Q: Which surface of the target does the binder cover? The target is a CBS domain-containing protein from Bacillota: MNIAFFLLPKKDVIHLNINSTMRQALERMKYHRYTSVPIIDDDGKYVGVLTEGDLLWKMKNSPELTFMNTQKIPLKDIERHSFNIPVNVDAQMEDLFSYATEQNFVSVVDDNGIFIGIVRRSEIIKYCLNLLNSSHYFPTPKMKDRNSERSLSLT
The binder is a 74-residue minibinder, and this is its starting sequence: QDDEEDEEDEDEMREFFMRLYRNLIAMYDRAMQQGDKEAAKILEIILYILEAAMGKGPGIFDEEEIEIFAEALQ

Predicted structure:
Amino acid sequence: MNIAFFLLPKKDVIHLNINSTMRQALERMKYHRYTSVPIIDDDGKYVGVLTEGDLLWKMKNSPELTFMNTQKIPLKDIERHSFNIPVNVDAQMEDLFSYATEQNFVSVVDDNGIFIGIVRRSEIIKYCLNLLNSSHYFPTPKMKDRNSERSLSLT
Amino acid sequence: QDDEEDEEDEDEMREFFMRLYRNLIAMYDRAMQQGDKEAAKILEIILYILEAAMGKGPGIFDEEEIEIFAEALQ
């Protein structure tokens, strides 16, 4: 199944611009309670993912950094430790299965690297479970289409 | 299940995921015994996702994902 049927489009995805500040990232992630968010550039191209871990380590490794001066830190100065390698919009859901063990969403781009949205891990899990139900379909036995319930009221 | 003396929410969530895991393992073993390679591959993927998440703690799944798994147990 093509991933486009499962896409959460960019307009509905919380994301950051690479030219924003650490304060802006903290506020967006805190307010929405996201542990990670996509980053795009001014041209809409996918840059990567920022995680709460990345922010935590920036604070821990910067002795002069406080919550009062995080607006002075450009997002691009925050070292990112997670790769969230995007998939192309032409991908199939089966191509996303290995991603679901490492990340709670997969970033999706077009042929020009433009960020167009995400596929959430919940969609990948739901797709797998639906495939499982379909693969366990058994042919109806020729006698059983109607009958066992005829007796009646009773059961 | 009728043990009303223990009210630990963490234990309930761990029990739910352990029951889910055991059911999926049993389905996988059955698929392998029956030579149903397609079901076995799908079950491996689901088990792999579940094992990775359970290693990080039961809070790794959001409410939507928990509901999806709960429906699968029914």
């Amino acid at each position: 199944m093509n991933i486009a049927f499962f896409l959460l489009p960019k307009k509905d995805v919380i994301h950051l611009n690479i030219n924003s500040t650490m304060r802006q990232a903290l506020e967006r992630m805190k307010y929405h309670r996201y542990t990670s968010v996509p980053i795009i550039d001014d041209d809409g191209k996918y840059v990567g993912v920022l995680t709460e871990g990345d922010l935590l380590w920036k604070m821990k490794n910067s002795p002069e950094l406080t919550f009062m001066n995080t607006q002075k830190i450009p997002l691009k100065d925050i070292e990112r430790h997670s790769f969230n390698i995007p998939v192309n919009v032409d991908a199939q859901m089966e191509d996303l299965f290995s991603y679901a063990t490492e990340q709670n969403f997969v970033s999706v781009v077009d042929d020009n690297g433009i960020f167009i949205g995400i596929v959430r891990r919940s969609e990948i899990i739901k797709y797998c479970l639906n495939l499982l139900n379909s693969s366990h379909y058994f042919p109806t036995p020729k006698m059983k289409d109607r009958n066992s319930e005829r007796s009646l009221s009773l059961t | 299940q009728d043990d009303e003396e223990d009210e630990e929410d963490e234990d309930e969530m761990r029990e739910f995921f352990m029951r889910l895991y055991r059911n999926l393992i049993a389905m996988y073993d059955r698929a392998m015994q029956q030579g149903d390679k397609e079901a076995a591959k799908i079950l491996e993927i689901i088990l792999y996702i579940l094992e990775a998440a359970m290693g990080k703690g039961p809070g790794i799944f959001d409410e939507e994902e928990i509901e999806i798994f709960a429906e699968a147990l029914q």

A: Mostly a greasy patch on the target's helices, with a charged edge. The middle of binder helix 2 lies on it: Ile42, Leu43 and Ile46 meet the target's Leu131, Leu132, Cys128 and Leu129, while Ile45, Tyr48, Ile49 and Ala52 reach the target's Phe97, Ala100 and Thr101. Helix 3 of the binder covers the edge, where Glu64 pairs with the target's Arg120 and Glu65 with its Arg121. Whether a swap strengthens, weakens or preserves binding is judged here by computation, and the structures are modelled too; nothing is measured.

Q: Take a first mutant with two swaps: lysine in place of Ala52, which touches the target's Thr101, and aspartate in place of Glu65, which forms a salt bridge with Arg121, hydrogen-bonds to the backbone of Ser122 and rests on Ile125. What is the effect on affinity for the target?

A: Predicted affinity decreases, so the parent sequence stays as it is. The model gives no reliable placement for this mutant, so there are no new contacts to read. Aspartate keeps the negative charge on a shorter side chain and lysine brings a charge to a small contact; either could be responsible.

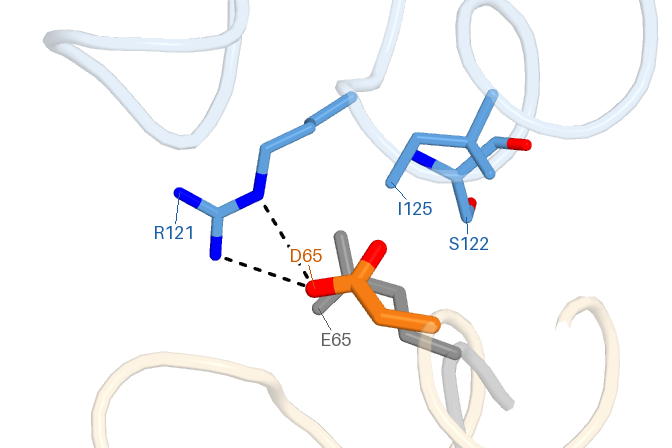
Close-up of aspartate in place of Glu65 (old side chain gray, new one orange, target blue), with the target's Arg121, Ser122 and Ile125. The close-ups each come from a single predicted structure, whose polar contacts are dashed; the description keeps to bonds found in a majority of the models.

Q: Next, tyrosine in place of Ile46, which sits against the target's Cys128, Leu129 and Leu132, together with phenylalanine in place of Tyr48, which touches Thr101. After both swaps, how well does this binder bind?

A: Probably less well than before, by the prediction, and the parent sequence is kept. Again the modelled placement is too uncertain to yield contacts. A plausible reason is that tyrosine puts a bulky, partly polar side chain where a compact greasy one sat, but the two swaps are not separated.

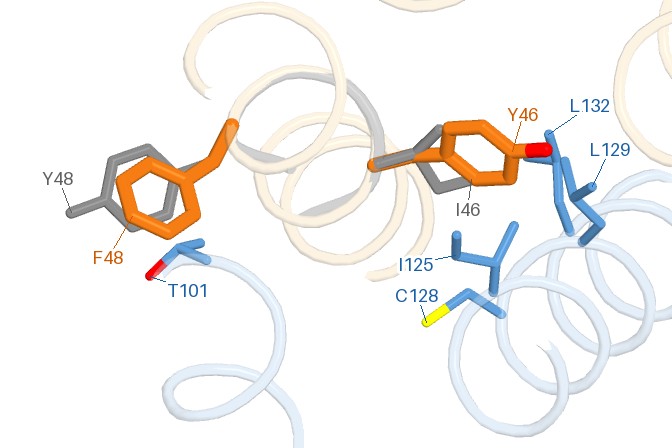
Close-up of tyrosine in place of Ile46 and phenylalanine in place of Tyr48, laid onto the earlier design's pose, with the target's Thr101, Ile125, Cys128, Leu129 and Leu132.

Q: Leu43 on helix 2 lies against the target's Leu132. Does valine in place of Leu43 reduce how well the binder holds onto the target?

A: No, the hold is predicted to be about the same, and the parent sequence is not changed. Valine still meets Leu132. It is slightly smaller but just as greasy, which probably explains the small effect.

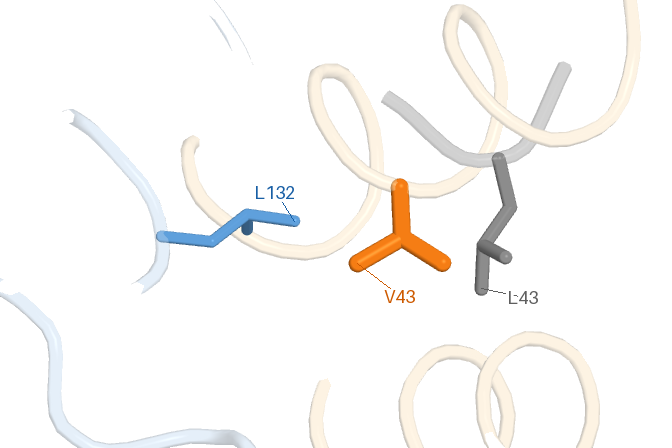
Close-up of valine in place of Leu43, with the target's Leu132.

Q: Now two neighbours on helix 2: phenylalanine in place of Ile45, which touches only the target's Phe97, and leucine in place of Ile46, which touches Cys128, Leu129 and Leu132. Is binding increased, decreased or unchanged?

A: Increased, and by a large margin in the prediction. Both swaps enter the parent sequence. Phe45 now reaches Phe97, Ala100, Thr101, Ile124 and Cys128, whereas Leu46 keeps only Cys128. The binder also shifts, and Arg30 on helix 1 gains a hydrogen bond to the backbone of the target's Tyr137. The broad aromatic ring at 45 likely covers more of the greasy patch, though the swaps are not tested apart.

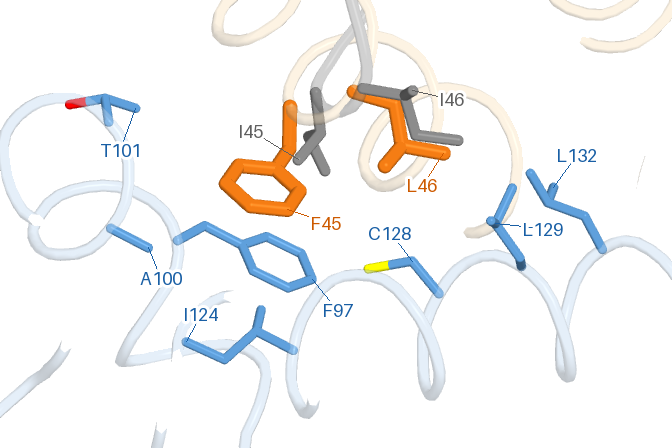
Close-up of phenylalanine in place of Ile45 and leucine in place of Ile46, with the target's Phe97, Ala100, Thr101, Ile124, Cys128, Leu129 and Leu132.

Q: Consider leucine in place of Phe45, giving up those five contacts, along with tyrosine in place of Ile60, a loop residue whose backbone hydrogen-bonds to the target's Arg121. What happens to affinity?

A: Predicted affinity decreases, so the parent sequence keeps Phe45 and Ile60. Leu45 touches only Phe97. Tyr60 keeps the backbone hydrogen bond and adds its own contact and hydrogen bond to Arg121. The likely reason is the greasy contact lost at 45, which the extra contact at 60 does not make up for, but the pair is tested only together.

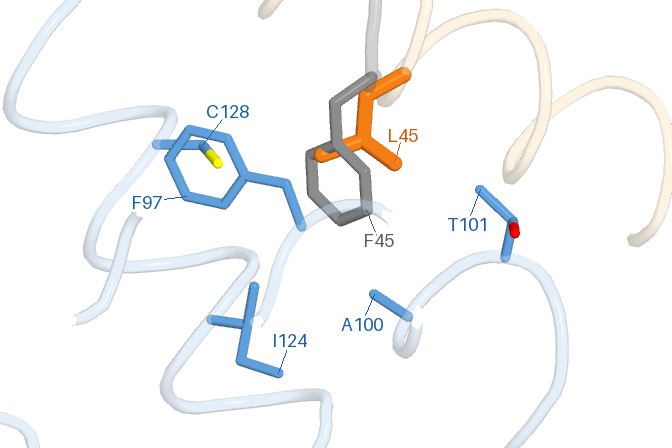
Close-up of leucine in place of Phe45, with the target's Phe97, Ala100, Thr101, Ile124 and Cys128.

Q: Leu46 touches only Cys128 in the parent sequence. After phenylalanine in place of Leu46, how well does this binder bind?

A: Probably much less well than before, so Leu46 stays. Yet Phe46 touches more of the target: Ile125, Cys128, Leu129 and Leu132. The contact list therefore doesn't explain the result. The larger ring may simply be too bulky for this spot.

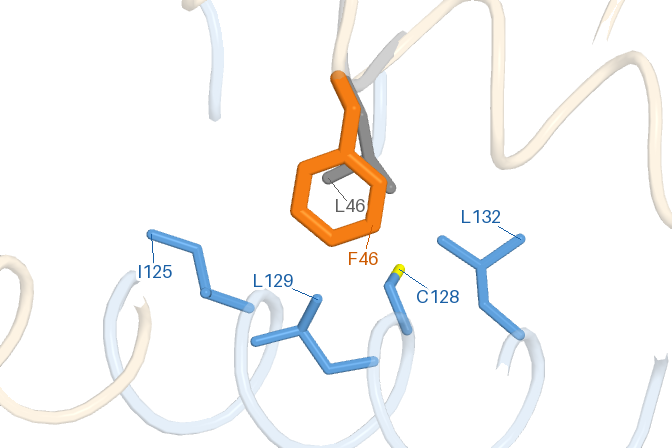
Close-up of phenylalanine in place of Leu46, the old binder laid onto the new pose, with the target's Ile125, Cys128, Leu129 and Leu132.

Q: Back to Leu43 and its contact with the target's Leu132. Does glutamate in place of Leu43 reduce the binder's hold?

A: Yes, the predicted hold is greatly reduced, and Leu43 stays in the parent sequence. Glu43 still lies against Leu132, but the binder shifts, and Arg30, Ala31 and Gln34 lose contacts with the target's Tyr137. A negative charge beside a greasy leucine is a poor match, which probably accounts for it.

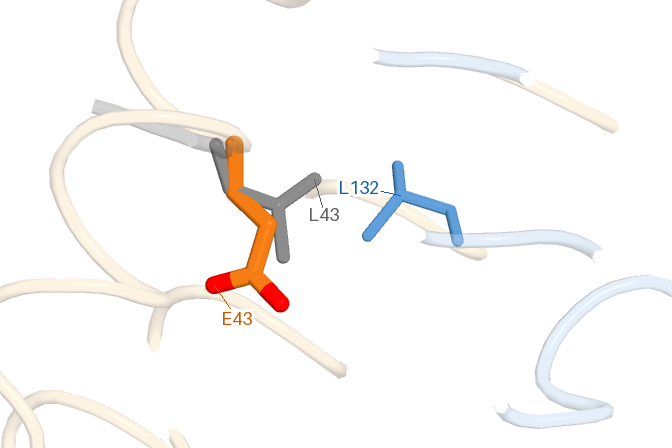
Close-up of glutamate in place of Leu43, with the target's Leu132.

Q: Now methionine in place of Arg30, which packs against Tyr137 and hydrogen-bonds to its backbone, and methionine in place of Glu65, which pairs with Arg121, hydrogen-bonds to the backbone of Ser122 and rests on Ser122 and Ile125. Increased, decreased or unchanged?

A: Decreased, with a large predicted loss; the parent sequence keeps both charged residues. Met30 still touches Tyr137 and Met65 still touches Ile125, but the hydrogen bonds and the salt bridge are gone. Uncharged methionine cannot replace them, a likely reason, though the share of each swap is unknown.

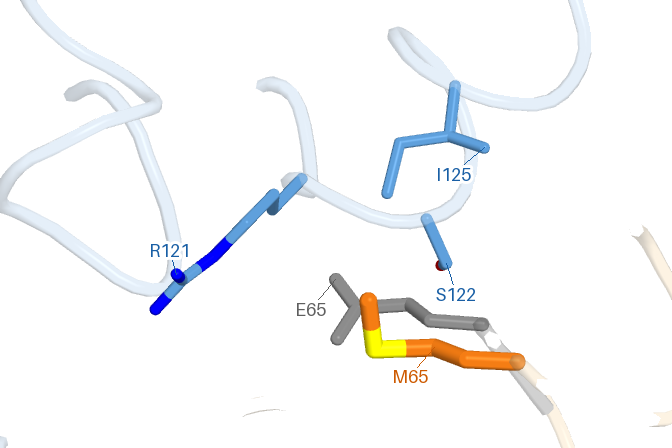
Close-up of methionine in place of Glu65, with the target's Arg121, Ser122 and Ile125.

Q: Met27 on helix 1 lies against the target's Tyr137, Phe138 and Pro139. What does alanine in place of Met27 do to affinity?

A: Predicted affinity increases, and Ala27 joins the parent sequence. Alanine itself touches only Tyr137, but Leu20, Asn23 and Leu24 of the binder now meet Phe138. The smaller side chain may make room for this closer fit along helix 1.

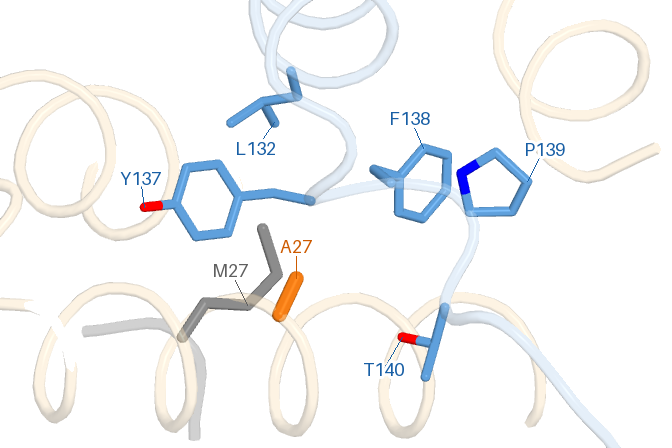
Close-up of alanine in place of Met27, with the target's Leu132, Tyr137, Phe138, Pro139 and Thr140.

Q: Next, phenylalanine in place of Leu43, which touches Leu132, with aspartate in place of Glu65, which pairs with Arg121 and rests on Ser122 and Ile125. How well does this mutant bind?

A: Probably much less well than before, so neither swap is kept. Phe43 touches Leu132 and adds Tyr137; Asp65 keeps the salt bridge but loses Ser122. The binder shifts, and Ile42, Leu46 and Ile49 each lose a contact. The bulkier ring at 43 may disturb its neighbours, but this pair cannot show which swap matters.

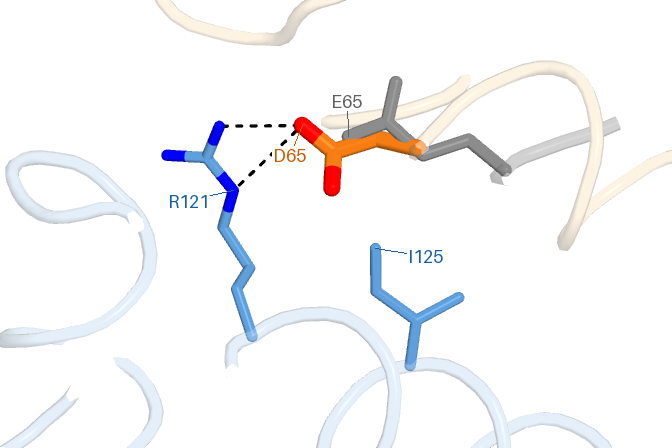
Close-up of aspartate in place of Glu65, the old binder laid onto the new pose, with the target's Arg121 and Ile125.

Q: Suppose phenylalanine again takes the place of Leu43, this time with glutamate in place of Asp62, a loop residue with no steady contact. Is the hold reduced?

A: Yes, again by a large margin in the prediction, and the parent sequence is unchanged. Phe43 meets Leu132 and Tyr137, and Glu62 only grazes the target's Asn104. Ile42, Leu46 and Ile49 lose the same contacts as in the previous mutant, which fits the idea that a bulky ring at 43 disturbs its neighbours.

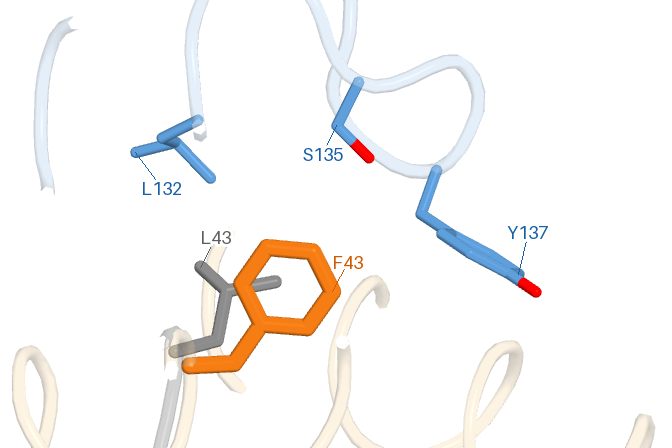
Close-up of phenylalanine in place of Leu43, with the target's Leu132, Ser135 and Tyr137.

Q: Now aspartate in place of Glu65 alone, with the same starting contacts to Arg121, Ser122 and Ile125. How does binding change?

A: It is decreased, and the predicted loss is large; Glu65 stays. Asp65 keeps the salt bridge with Arg121 and hydrogen-bonds to the backbone of Ser122. Elsewhere, Leu46 loses Leu129, Phe61 loses Arg121 and Leu73 loses Phe138. Aspartate's shorter side chain may hold helix 3 less favourably, though the contacts only partly explain so large a drop.

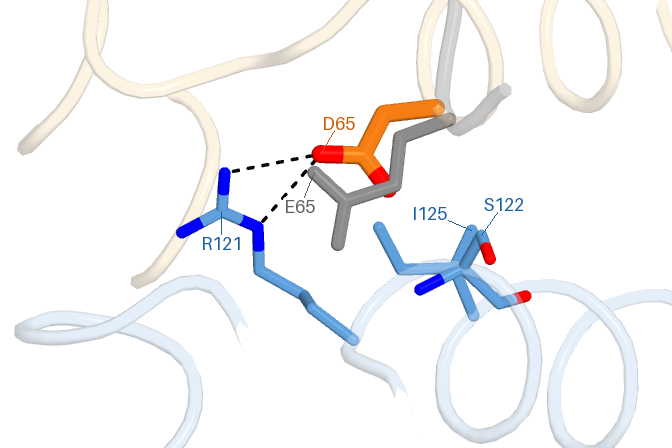
Close-up of aspartate in place of Glu65, the old binder laid onto the new pose, with the target's Arg121, Ser122 and Ile125.

Q: What if that aspartate in place of Glu65 is joined by lysine in place of Glu38, a helix 2 residue with no steady contact? What is the effect on affinity?

A: Predicted affinity decreases greatly, and the parent sequence stands. Lys38 comes only marginally near the target's Glu94, and Asp65 now touches just Ile125, without the salt bridge. Since the aspartate alone is already predicted to be very costly, this mutant says little about lysine at 38.

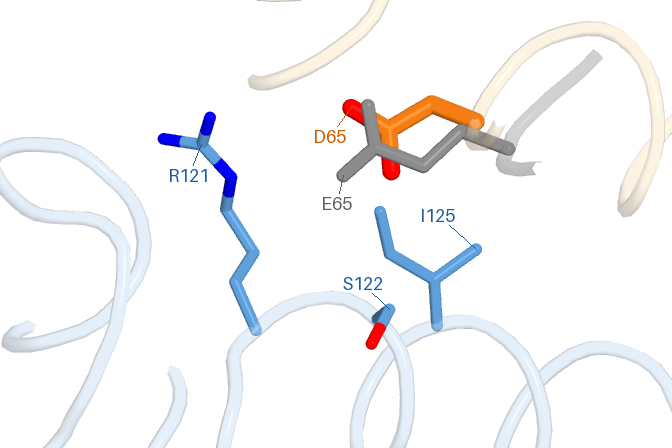
Close-up of aspartate in place of Glu65, the old binder laid onto the new pose, with the target's Arg121, Ser122 and Ile125.

Q: Glu71 on helix 3 has no steady contact with the target. After lysine in place of Glu71, how well does the binder bind?

A: Probably about as well as before, and the parent sequence keeps Glu71. Lys71 makes no steady contact either. Reversing a charge probably matters little where the side chain does not meet the target.

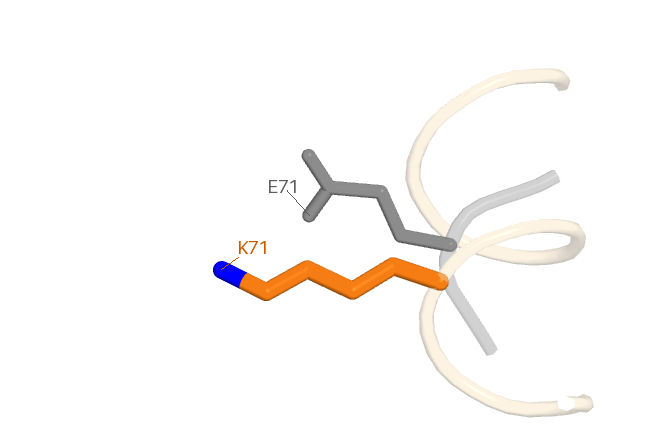
Close-up of lysine in place of Glu71, with no target residue close enough to be drawn.

Q: Does glutamate in place of Asp62, alone this time, weaken the hold? Asp62 has no steady contact.

A: No, the hold is predicted to be about the same, and Asp62 stays. Glu62 gains a hydrogen bond to Asn104 and a salt bridge with Arg120, while Phe61 loses its contact with Arg121. That loss may offset the gain. The result also makes phenylalanine at 43 the likelier source of the earlier paired loss.

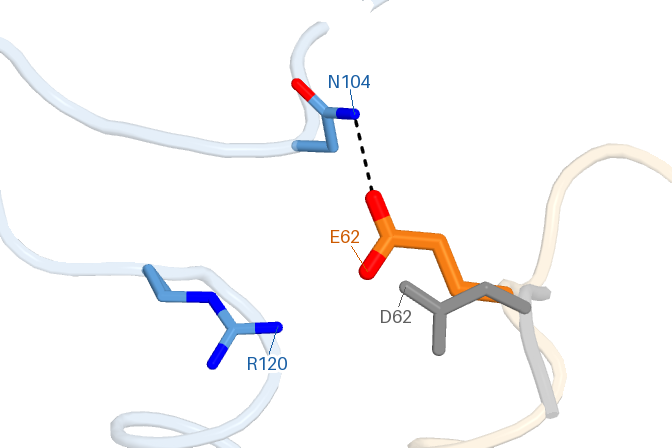
Close-up of glutamate in place of Asp62, with the target's Asn104 and Arg120.

Q: Finally for these pairs, histidine in place of Lys41, which touches Phe97, and tryptophan in place of Leu73, which touches Phe138. Increased, decreased or unchanged?

A: Decreased, according to the prediction, so the parent sequence keeps Lys41 and Leu73. His41 still touches Phe97 and Trp73 still touches Phe138, so the contacts don't explain the loss, and the swaps are not separated.

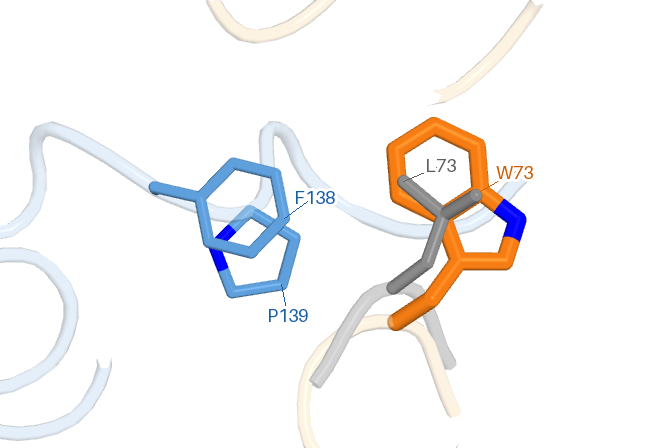
Close-up of tryptophan in place of Leu73, with the target's Phe138 and Pro139.

Q: Which design comes out best, and how does it compare with the start?

A: The parent sequence with Ala27, Phe45 and Leu46, predicted to bind far better than the starting design: QDDEEDEEDEDEMREFFMRLYRNLIAAYDRAMQQGDKEAAKILEFLLYILEAAMGKGPGIFDEEEIEIFAEALQ

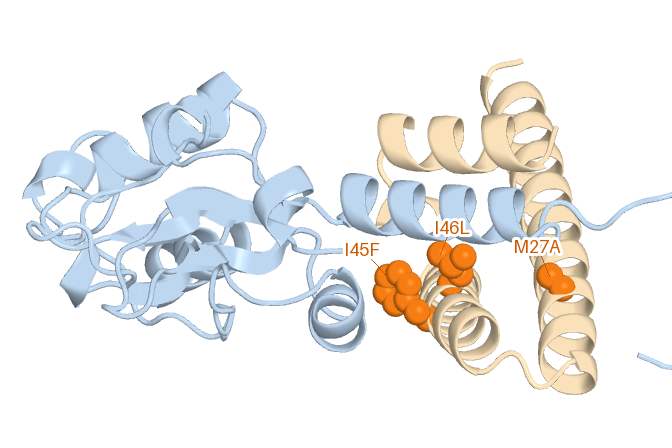
The whole final complex, target pale blue and binder pale orange, with the side chains that differ from the start as orange spheres.

Q: So what does this target want from a binder?

A: The predictions favor a greasy helix 2 flanked by well-placed polar contacts. At 45, a broad aromatic side chain looks best against Phe97, Ala100, Thr101, Ile124 and Cys128, although both tests there include a second swap. At 46, leucine is favored and phenylalanine is not, even with more contacts. At 43, against Leu132, a medium greasy residue suits: valine matches leucine in the starting design, glutamate is costly, and phenylalanine does badly in both pairs.

On helix 1, a small residue at 27 lets neighbours reach Phe138. Arg30 is worth keeping for its contacts with Tyr137 and Thr140, though its only test is paired. On helix 3, position 65 wants glutamate facing Arg121 and Ser122: aspartate alone is predicted to be much worse, so matching the charge is not enough. Positions 62 and 71 tolerate the swaps tried.

The things to avoid are charge against the greasy patch, extra bulk at 43 or 46, and judging a swap by its number of contacts alone.